# An antibody Fv against a bacterial DUF6968 protein

The target is a bacterial protein containing a DUF6968 domain. The site combines a helix face with neighbouring strands and loops, mixing hydrophobic side chains with polar groups and exposed backbone.

Target sequence: MSKLAPIPTDFTSIVASREFEIIQSGVLNKLIVQVGMPIQDVETVDGYDWRCPVRIIDGDTIRERRACGVDSFQALHLAMQLIQDEVNQIAAEEGSHVNLFS

Starting Fv: VH: EVKLVESGGGLVKPGGSLKLSCAASGFTLKDNVVSWVRQTADKRLEWVASIFVNGTTLYSGSVKGRFTISRDIARNILYLQMSSLRSEDTAMYYCARYDVKKMAYDHWGQGTLVTVSS VL: DVVVTQTPLSLPVSLGDQASISCRSSEVLDDWFNLTYLEWYLQKPGQSPKLLIYKGSNRAPGVPDRFSGSGSGTDFTLKISRVEAEDLGVYYCFDNLIGSPKFGGGTKLEIK

Co-folded model of the target and the binder:
Amino acid sequence: MSKLAPIPTDFTSIVASREFEIIQSGVLNKLIVQVGMPIQDVETVDGYDWRCPVRIIDGDTIRERRACGVDSFQALHLAMQLIQDEVNQIAAEEGSHVNLFS
Amino acid sequence: EVKLVESGGGLVKPGGSLKLSCAASGFTLKDNVVSWVRQTADKRLEWVASIFVNGTTLYSGSVKGRFTISRDIARNILYLQMSSLRSEDTAMYYCARYDVKKMAYDHWGQGTLVTVSS
Amino acid sequence: DVVVTQTPLSLPVSLGDQASISCRSSEVLDDWFNLTYLEWYLQKPGQSPKLLIYKGSNRAPGVPDRFSGSGSGTDFTLKISRVEAEDLGVYYCFDNLIGSPKFGGGTKLEIK
Repeated sequence: MSKLAPIPTDFTSIVASREFEIIQSGVLNKLIVQVGMPIQDVETVDGYDWRCPVRIIDGDTIRERRACGVDSFQALHLAMQLIQDEVNQIAAEEGSHVNLFS
Repeated sequence: EVKLVESGGGLVKPGGSLKLSCAASGFTLKDNVVSWVRQTADKRLEWVASIFVNGTTLYSGSVKGRFTISRDIARNILYLQMSSLRSEDTAMYYCARYDVKKMAYDHWGQGTLVTVSS
Repeated sequence: DVVVTQTPLSLPVSLGDQASISCRSSEVLDDWFNLTYLEWYLQKPGQSPKLLIYKGSNRAPGVPDRFSGSGSGTDFTLKISRVEAEDLGVYYCFDNLIGSPKFGGGTKLEIK
């Protein structure tokens, strides 16, 4: 039997987006976080689980991540927690200031 | 010993222009966010403008299009060029250093008074 | 437009009293992202403002521990546990929003 496929990270259509202004070491920039449509493509021994893609755009750097769940609700919930953790980690860095862009 | 010294304030007629200076010592303008903050006679404080490490500038809505913040990195001097002055621009103008670690204004100058009157 | 409201406008005290100053910002931002950049400044007569508290609760260097900041979201408080003569002056809160930072109207701490 073959090994389970790696969990995909590629993005889907945008479900929600939030934009922040960020200052890091005195440089003003943008921070954008996005959650994509949950998709059932995570291979398991008995079928497929759900993932919810996350994209974090920090200036010129793009990070694509995902959260996995047994259904789309769990995957989405965990993706929102991942976004919260990423933004809070960035804001907690020395010399970092993050505000909601309006 | 961080120090900020404002100068260039004075009496000016409405519609006139004035350029304020802020001499900085004990830190470099190149590596710090610096701002102008003003205080009116009723003691209210208002942020005016900021210049960031990469040279990006931000202005309050009340002064955008009339004031220009700039800096001379070699001389370590911050400027505020004020144009189209109005009576409501009458205030004590402070320059202040935004400490990037505290994310707050940790040092202020003593201020320079601008009076806009007929 | 963000409005920052301080109460009270005047706070008469006796030396040794506790003092409490409130600051409310009209911005709608919950604690979910931990993005609190509320500052407190003291301006003594004839002086420029001086930083007391940054990021809601952190004391600036040299600020006595009788000063404490607390709060989150839209509501913040500065407490002085035992007022001393050197604490008299005007206190300002500051909602440090990038591009549109706003000061409160000030609170004058004065002797009864």

All structures and binding effects here are computed, not measured in a laboratory. Numbering runs sequentially along each chain. Binder residues are marked VH or VL, and unmarked residues belong to the target. Each trial modifies the template, the best design so far, and is compared with it.

## The VL loops and their VH neighbours

What happens when VL W32Y is paired with VL Y37W? Computed binding holds about level, and the template stays. VL Tyr32 keeps the tryptophan's contacts with Met80 and Gln84, adding a hydrogen bond to the Met80 backbone. VL Trp37 still bonds to the Val98 backbone and extends its packing from His97 to Ser96. These aromatics appear to do much the same jobs.

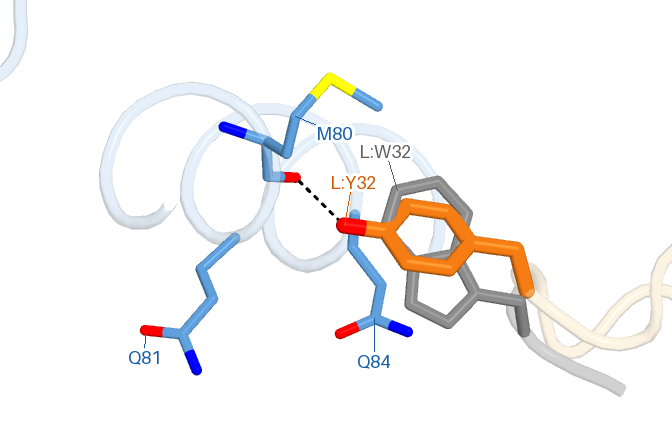
VL W32Y beside Met80, Gln81 and Gln84, with the old side chain gray, the new one orange and target residues blue. Dashes in these pictures mark polar contacts in a single prediction; the discussion ignores those that don't recur across predictions.

How does the design fare with VH F52P, VH Y98Q, VL L35W and VL I98F? It underperforms in silico. VH Pro52 loses Ile23, and VH Gln98 lacks the tyrosine's hydrogen bond to His97. VL Phe98 picks up Leu28 but gives up packing against Glu21, Ile22, His97 and Asn99. VL Trp35 adds Ala91, apparently too little to offset the thinner coverage of the strands.

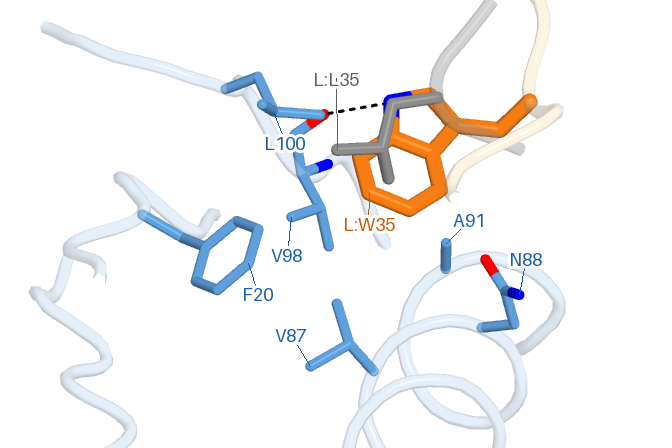
VL L35W with Phe20, Val87, Ala91 and Val98.

What do VL N34Q and VL I98K do? They bring a large predicted loss, and the model finds no reliable binding arrangement. VL Asn34 has no persistent target contact in the template, whereas VL Ile98 nestles against Glu21, Ile22, Ile23, His97 and Asn99. Putting a charge into that close packing is the likelier cause, though neither change is tested alone.

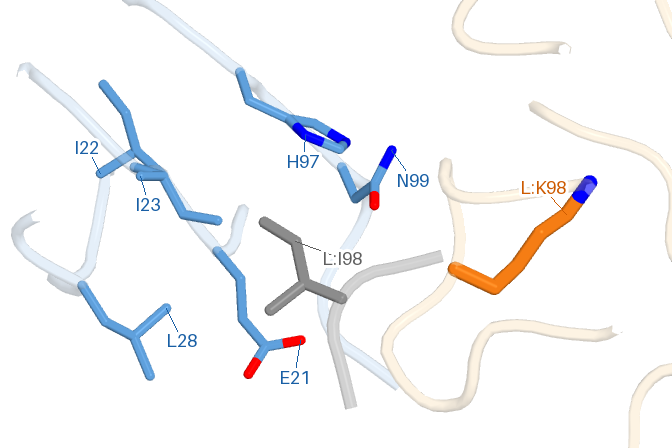
VL I98K, laid onto the template's pose, near Ile22, Ile23 and His97.

And VH V33P, VH V100H, VL L35M and VL I98V together? The modelled interaction gets weaker. VH Pro33 still meets Gly26, and VH His100 settles against Ser25. However, VL Met35 leaves the leucine's patch of Phe20, Val87 and Val98, only grazing Ala91, while the shorter VL Val98 trades Ile22 for Leu28. Lost hydrophobic packing is a plausible explanation.

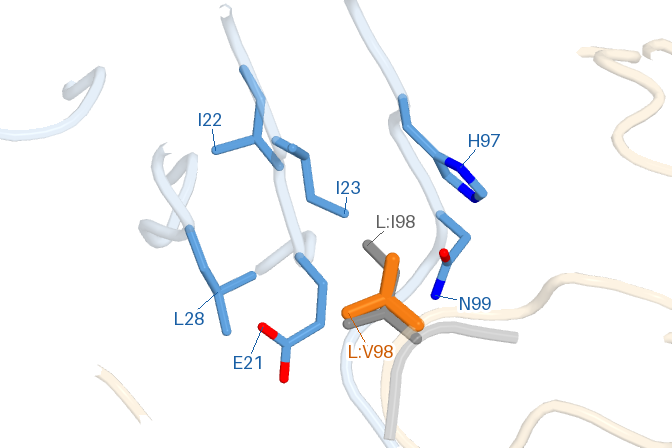
VL I98V among Ile22, Ile23, Leu28 and Asn99.

## CDR-L1 along the helix

What follows from VH T56I, VH M103P, VL F33I and VL Y37W? Computed binding goes up, and this becomes the template. VH Ile56 offers Leu28 a more hydrophobic partner, while VH Pro103 surrenders most of the methionine's packing. VL Ile33 keeps Phe20 and reaches Val98, but withdraws from Arg18 and the helix. VL Trp32 gains Arg18 and Ile83, suggesting that the smaller neighbour makes room for it. VL Trp37 adds Ala91 and keeps His97. No single change can take the credit.

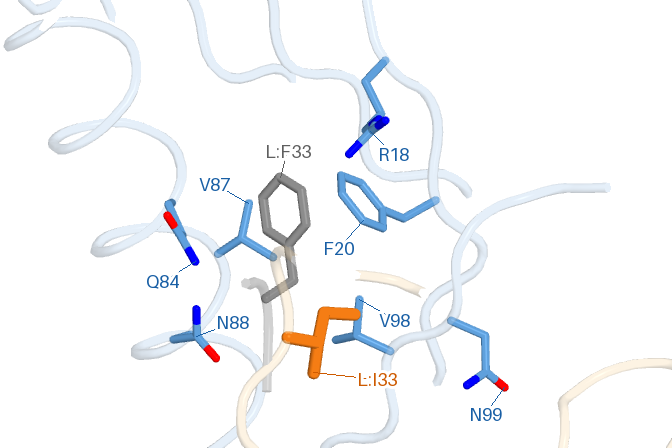
VL F33I with Arg18, Phe20, Val87 and Val98.

Where do VL L35I and VL G99S lead? To a predicted gain, and both are carried forward. VL Ile35 lies against Ala91 and Ala92, as the leucine does in the template. VL Ser99 hydrogen-bonds to Glu21 through both backbone and side chain, where glycine merely brushes it. A hydroxyl suits an acidic partner, making serine the more evident contributor, although VL Trp32 also gains Val87.

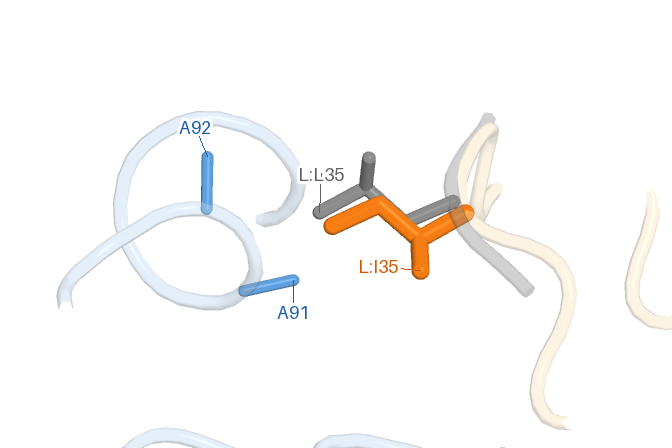
VL L35I beside Ala91 and Ala92.

Does VH P103V with VL I35F alter the picture? Predicted binding is essentially unchanged, so the template stands. VH Val103 adds Gly95 to its contact with His97, and VL Phe35 covers the same alanines as isoleucine. Meanwhile, VL Trp32 loses Val33 and Val87, and VL Asp30 loses its hydrogen bond to the Leu100 backbone. The extra bulk brings no net benefit.

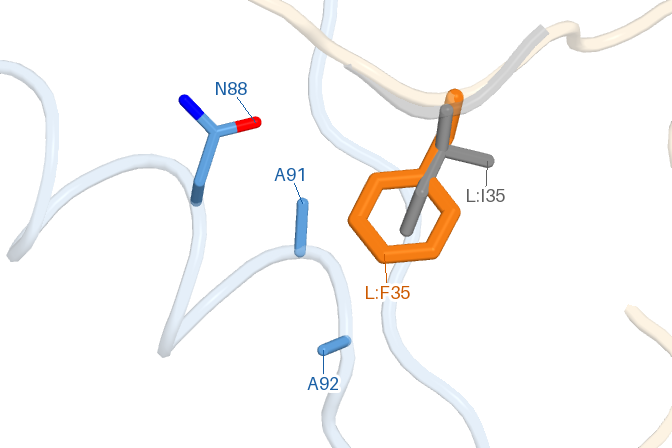
VL I35F near Asn88, Ala91 and Ala92.

## The strands and the loops that meet them

What is the effect of VH F52E with VL N96H? The design is far less likely to bind, by the model, which cannot place it with confidence. In the template, VH Phe52 covers Ile23 and Leu28, a greasy surface poorly suited to a carboxylate. VL Asn96 packs against His97 and bonds to it through the backbone, a fit that a ring might disturb. Either change could be responsible.

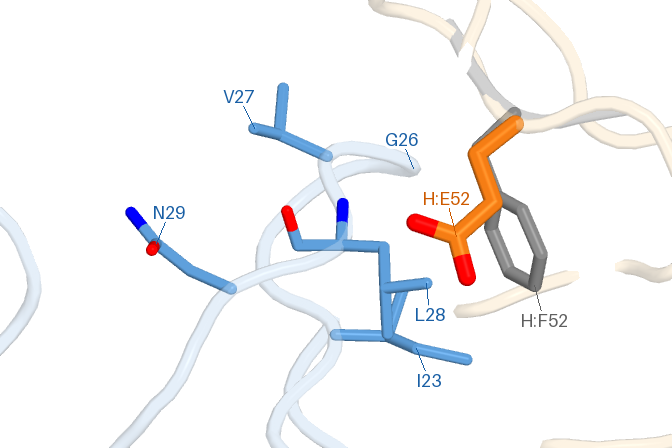
VH F52E, laid onto the template's pose, facing Ile23 and Leu28.

How about VL I35L and VL I98L? Computed binding drops sharply. VL Leu35 retains both alanines. VL Leu98 keeps its backbone hydrogen bond to Asn99 but stops packing against that residue. VL Asp30 also loses its bond to Leu100, and VL Trp32 loses Val87. Side-chain branching may matter here, but these modest differences do not fully explain so large a fall.

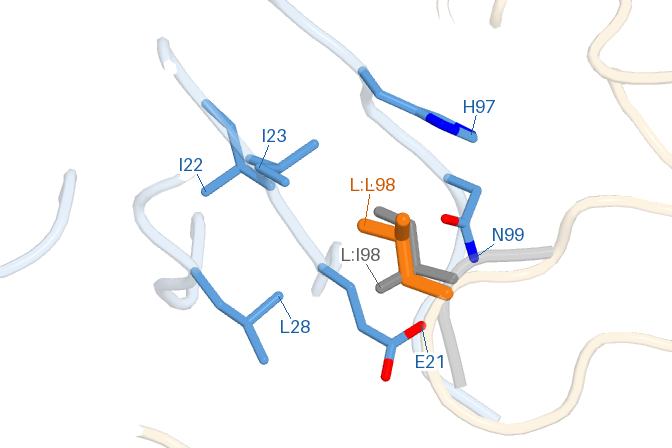
VL I98L with Glu21, Ile23, His97 and Asn99.

What comes of VL W32L, VL I35L, VL W37Y and VL I98L? The predicted loss is large. VL Leu32 keeps Arg18, Phe20 and Gln84 but lacks the tryptophan's reach to Val33, Met80, Ile83 and Val87. VL Tyr37 no longer packs against Val98, and a new salt bridge from VL Asp30 to Arg18 does not compensate. Since VL I35L and VL I98L already fare poorly as a pair, the cost of the other changes is unclear.

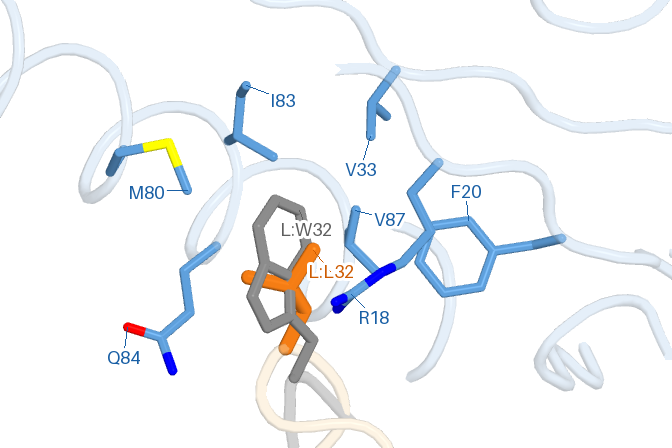
VL W32L with Arg18, Phe20, Met80 and Val87.

How do VH Y98R, VL I35F, VL L97F and VL I98F perform? The modelled interaction gets much weaker. VH Arg98 forfeits the hydrogen bond to His97, and VL Phe97 only skims Asn99. VL Phe98 packs against Asn99 alone, without the isoleucine's backbone bond, suggesting that the ring fits this niche badly. VL Phe35 keeps its alanines and, being tolerated earlier, is a less likely culprit.

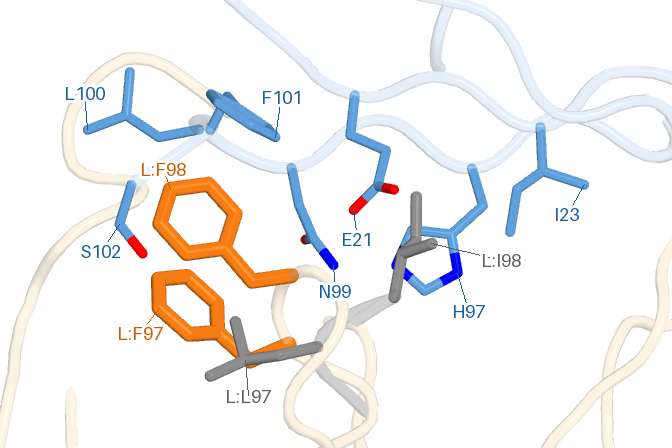
VL I98F and VL L97F near Ile23, His97, Asn99 and Leu100.

## Around Phe20, Leu100 and His97

What does the model make of VL W32F with VL I33F? The pair underperforms in silico. VL Phe32 loses Arg18, Val33, Met80 and Ile83, while VL Phe33 spreads from Phe20 onto Val87, Val98 and Asn99. VL Asp30 leaves Leu100, and VL Asp31 loses its salt bridge with Arg18. The wider reach of VL Phe33 may come at its neighbours' expense.

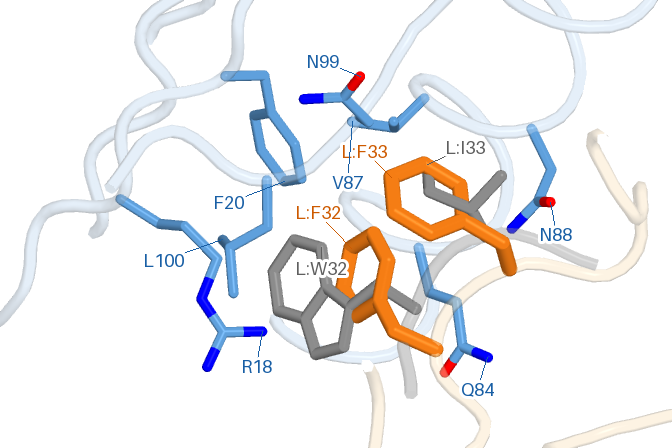
VL W32F and VL I33F around Phe20, Gln84, Val87 and Asn99.

What about VH K101P, VL D30P, VL L97S and VL I98V? Computed binding goes down steeply. The prolines remove the salt bridge from VH Lys101 to Glu94 and the hydrogen bond from VL Asp30 to Leu100. VL Ser97 pairs its backbone with that of Leu100, but VL Val98 loses the isoleucine's packing and backbone bond, only brushing Asn99 and Leu100. CDR-L3 seems to slip from its seat.

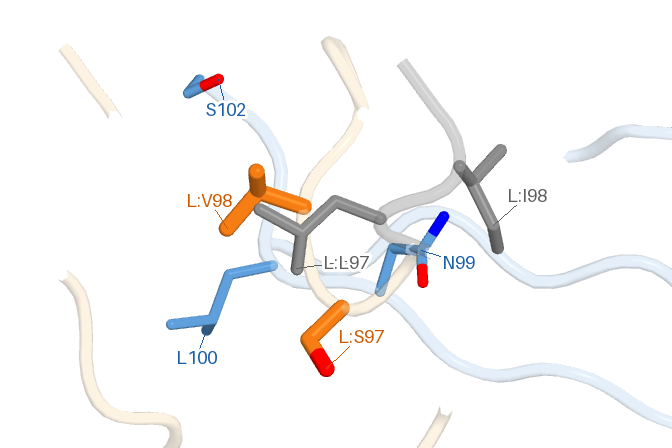
VL I98V and VL L97S near Asn99, Leu100 and Ser102, with the old binder laid onto the new pose.

What results from VL W32Y with VL L97N? This design outperforms the template in silico and replaces it. VL Tyr32 gives up Val33, Met80 and Ile83 but keeps Arg18, Phe20, Gln84, Val87 and the backbone bond to Asn88. It adds hydrogen bonds to Gln84, including one from its side chain, which phenylalanine cannot supply. VL Asn97 touches the target only lightly, loosening the leucine's contact with Asn99. Since VL W32Y appears in an earlier neutral trial, the gain may depend on its surroundings or on VL L97N.

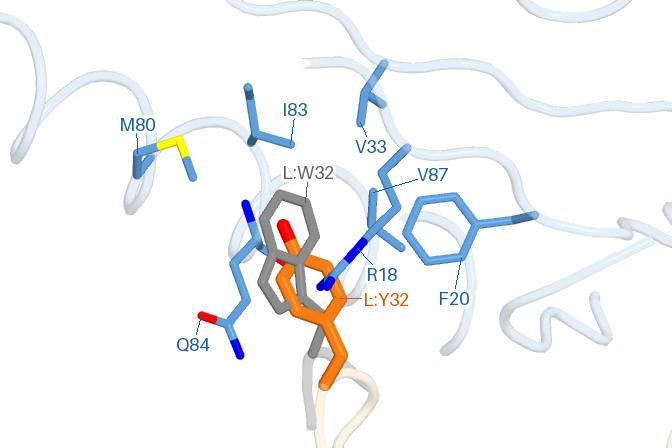
VL W32Y with Arg18, Phe20, Gln84 and Val87.

How does VH N54M with VL I33F turn out? It is much less likely to bind, by the model. VH Met54 keeps Val27 but cannot make the asparagine's hydrogen bond to the Leu28 backbone, and VH Ile56 loses Leu28 too. VL Phe33 again touches more of the target, yet VL Tyr32 loses its bond to Asn88. Both a missing polar anchor and crowding in CDR-L1 could contribute.

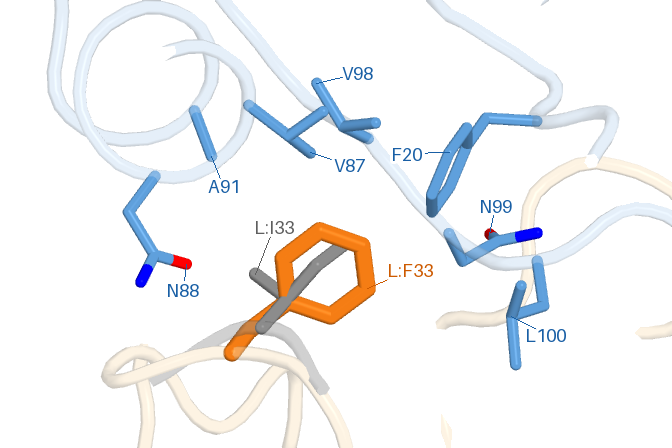
VL I33F among Phe20, Val87, Ala91 and Val98.

What happens with VH Y98R, VH P103L, VL I33W and VL N96Q? There is a large predicted loss. VH Arg98 abandons Ile23 and His97, whereas VH Leu103 adds Gly95 and Ser96, and VL Gln96 preserves the asparagine's contacts. VL Trp33 spreads over Phe20, Ile83, Gln84 and Val87, while VL Tyr32 loses Arg18, Phe20 and Val87. The neighbouring rings seem to compete for one patch.

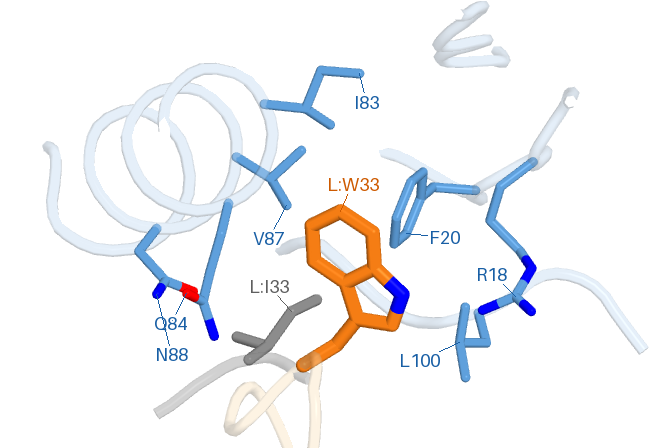
VL I33W with Phe20, Ile83, Gln84 and Val87.

How do VH Y98L and VL D31N compare with the template? The modelled interaction is about as strong, and neither change is kept. VH Leu98 loses the bond to His97 and only grazes Ile23, while VL Asn31 drops a faint contact with Gln84. VH Lys101 gains packing against Glu94 and a backbone bond to Gly95, perhaps compensating. The tyrosine's hydrogen bond thus looks dispensable here.

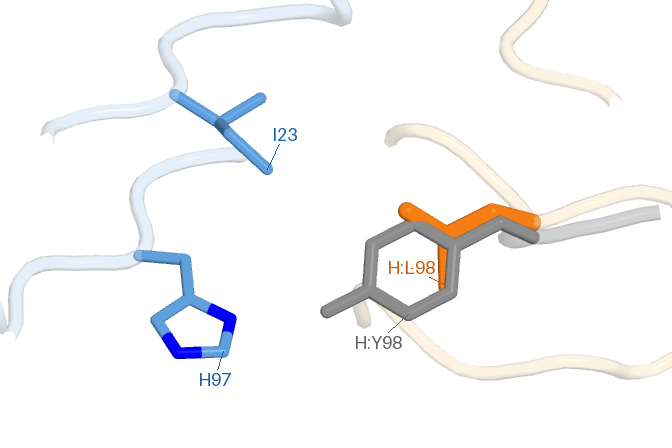
VH Y98L beside Ile23 and His97.

## The whole interface

The best design is the template produced by VL W32Y with VL L97N. It also carries VH T56I, VH M103P, VL F33I, VL L35I, VL Y37W and VL G99S. Its interface is modelled with confidence, and it far outperforms the starting Fv in silico.

Its sequence: VH: EVKLVESGGGLVKPGGSLKLSCAASGFTLKDNVVSWVRQTADKRLEWVASIFVNGITLYSGSVKGRFTISRDIARNILYLQMSSLRSEDTAMYYCARYDVKKPAYDHWGQGTLVTVSS VL: DVVVTQTPLSLPVSLGDQASISCRSSEVLDDYINITWLEWYLQKPGQSPKLLIYKGSNRAPGVPDRFSGSGSGTDFTLKISRVEAEDLGVYYCFDNNISSPKFGGGTKLEIK

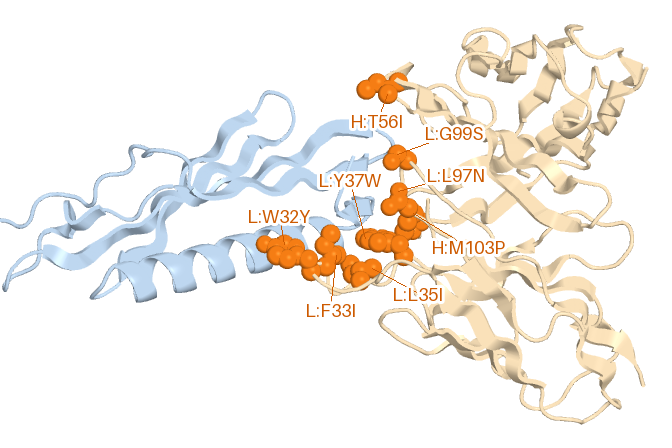
The final complex, with the target pale blue, the binder pale orange and side chains that differ from the start as orange spheres.

Because changes always come in groups, preferences at single positions are inferences. On the strands, the predictions favor VL Ile98, packed against Glu21, Ile22, Ile23, His97 and Asn99; every trial replacing it loses computed binding. Beside it, they favor a small hydrogen-bond donor, VL Ser99, for Glu21. VL Asn96 and the aromatic VL Trp37 hold His97, while hydrophobic VH Phe52 and VH Ile56 cover Leu28, whose backbone bonds to VH Asn54.

Along the helix, the predictions favor a hydrogen-bonding aromatic, VL Tyr32, next to a compact VL Ile33 on Phe20, with hydrophobic VL Ile35 over Ala91 and Ala92. They argue against a ring at VL position 33 in this arrangement, against charges at VH positions 52 and 98 or VL position 98, and against bulk that gains contacts by displacing a well-placed neighbour.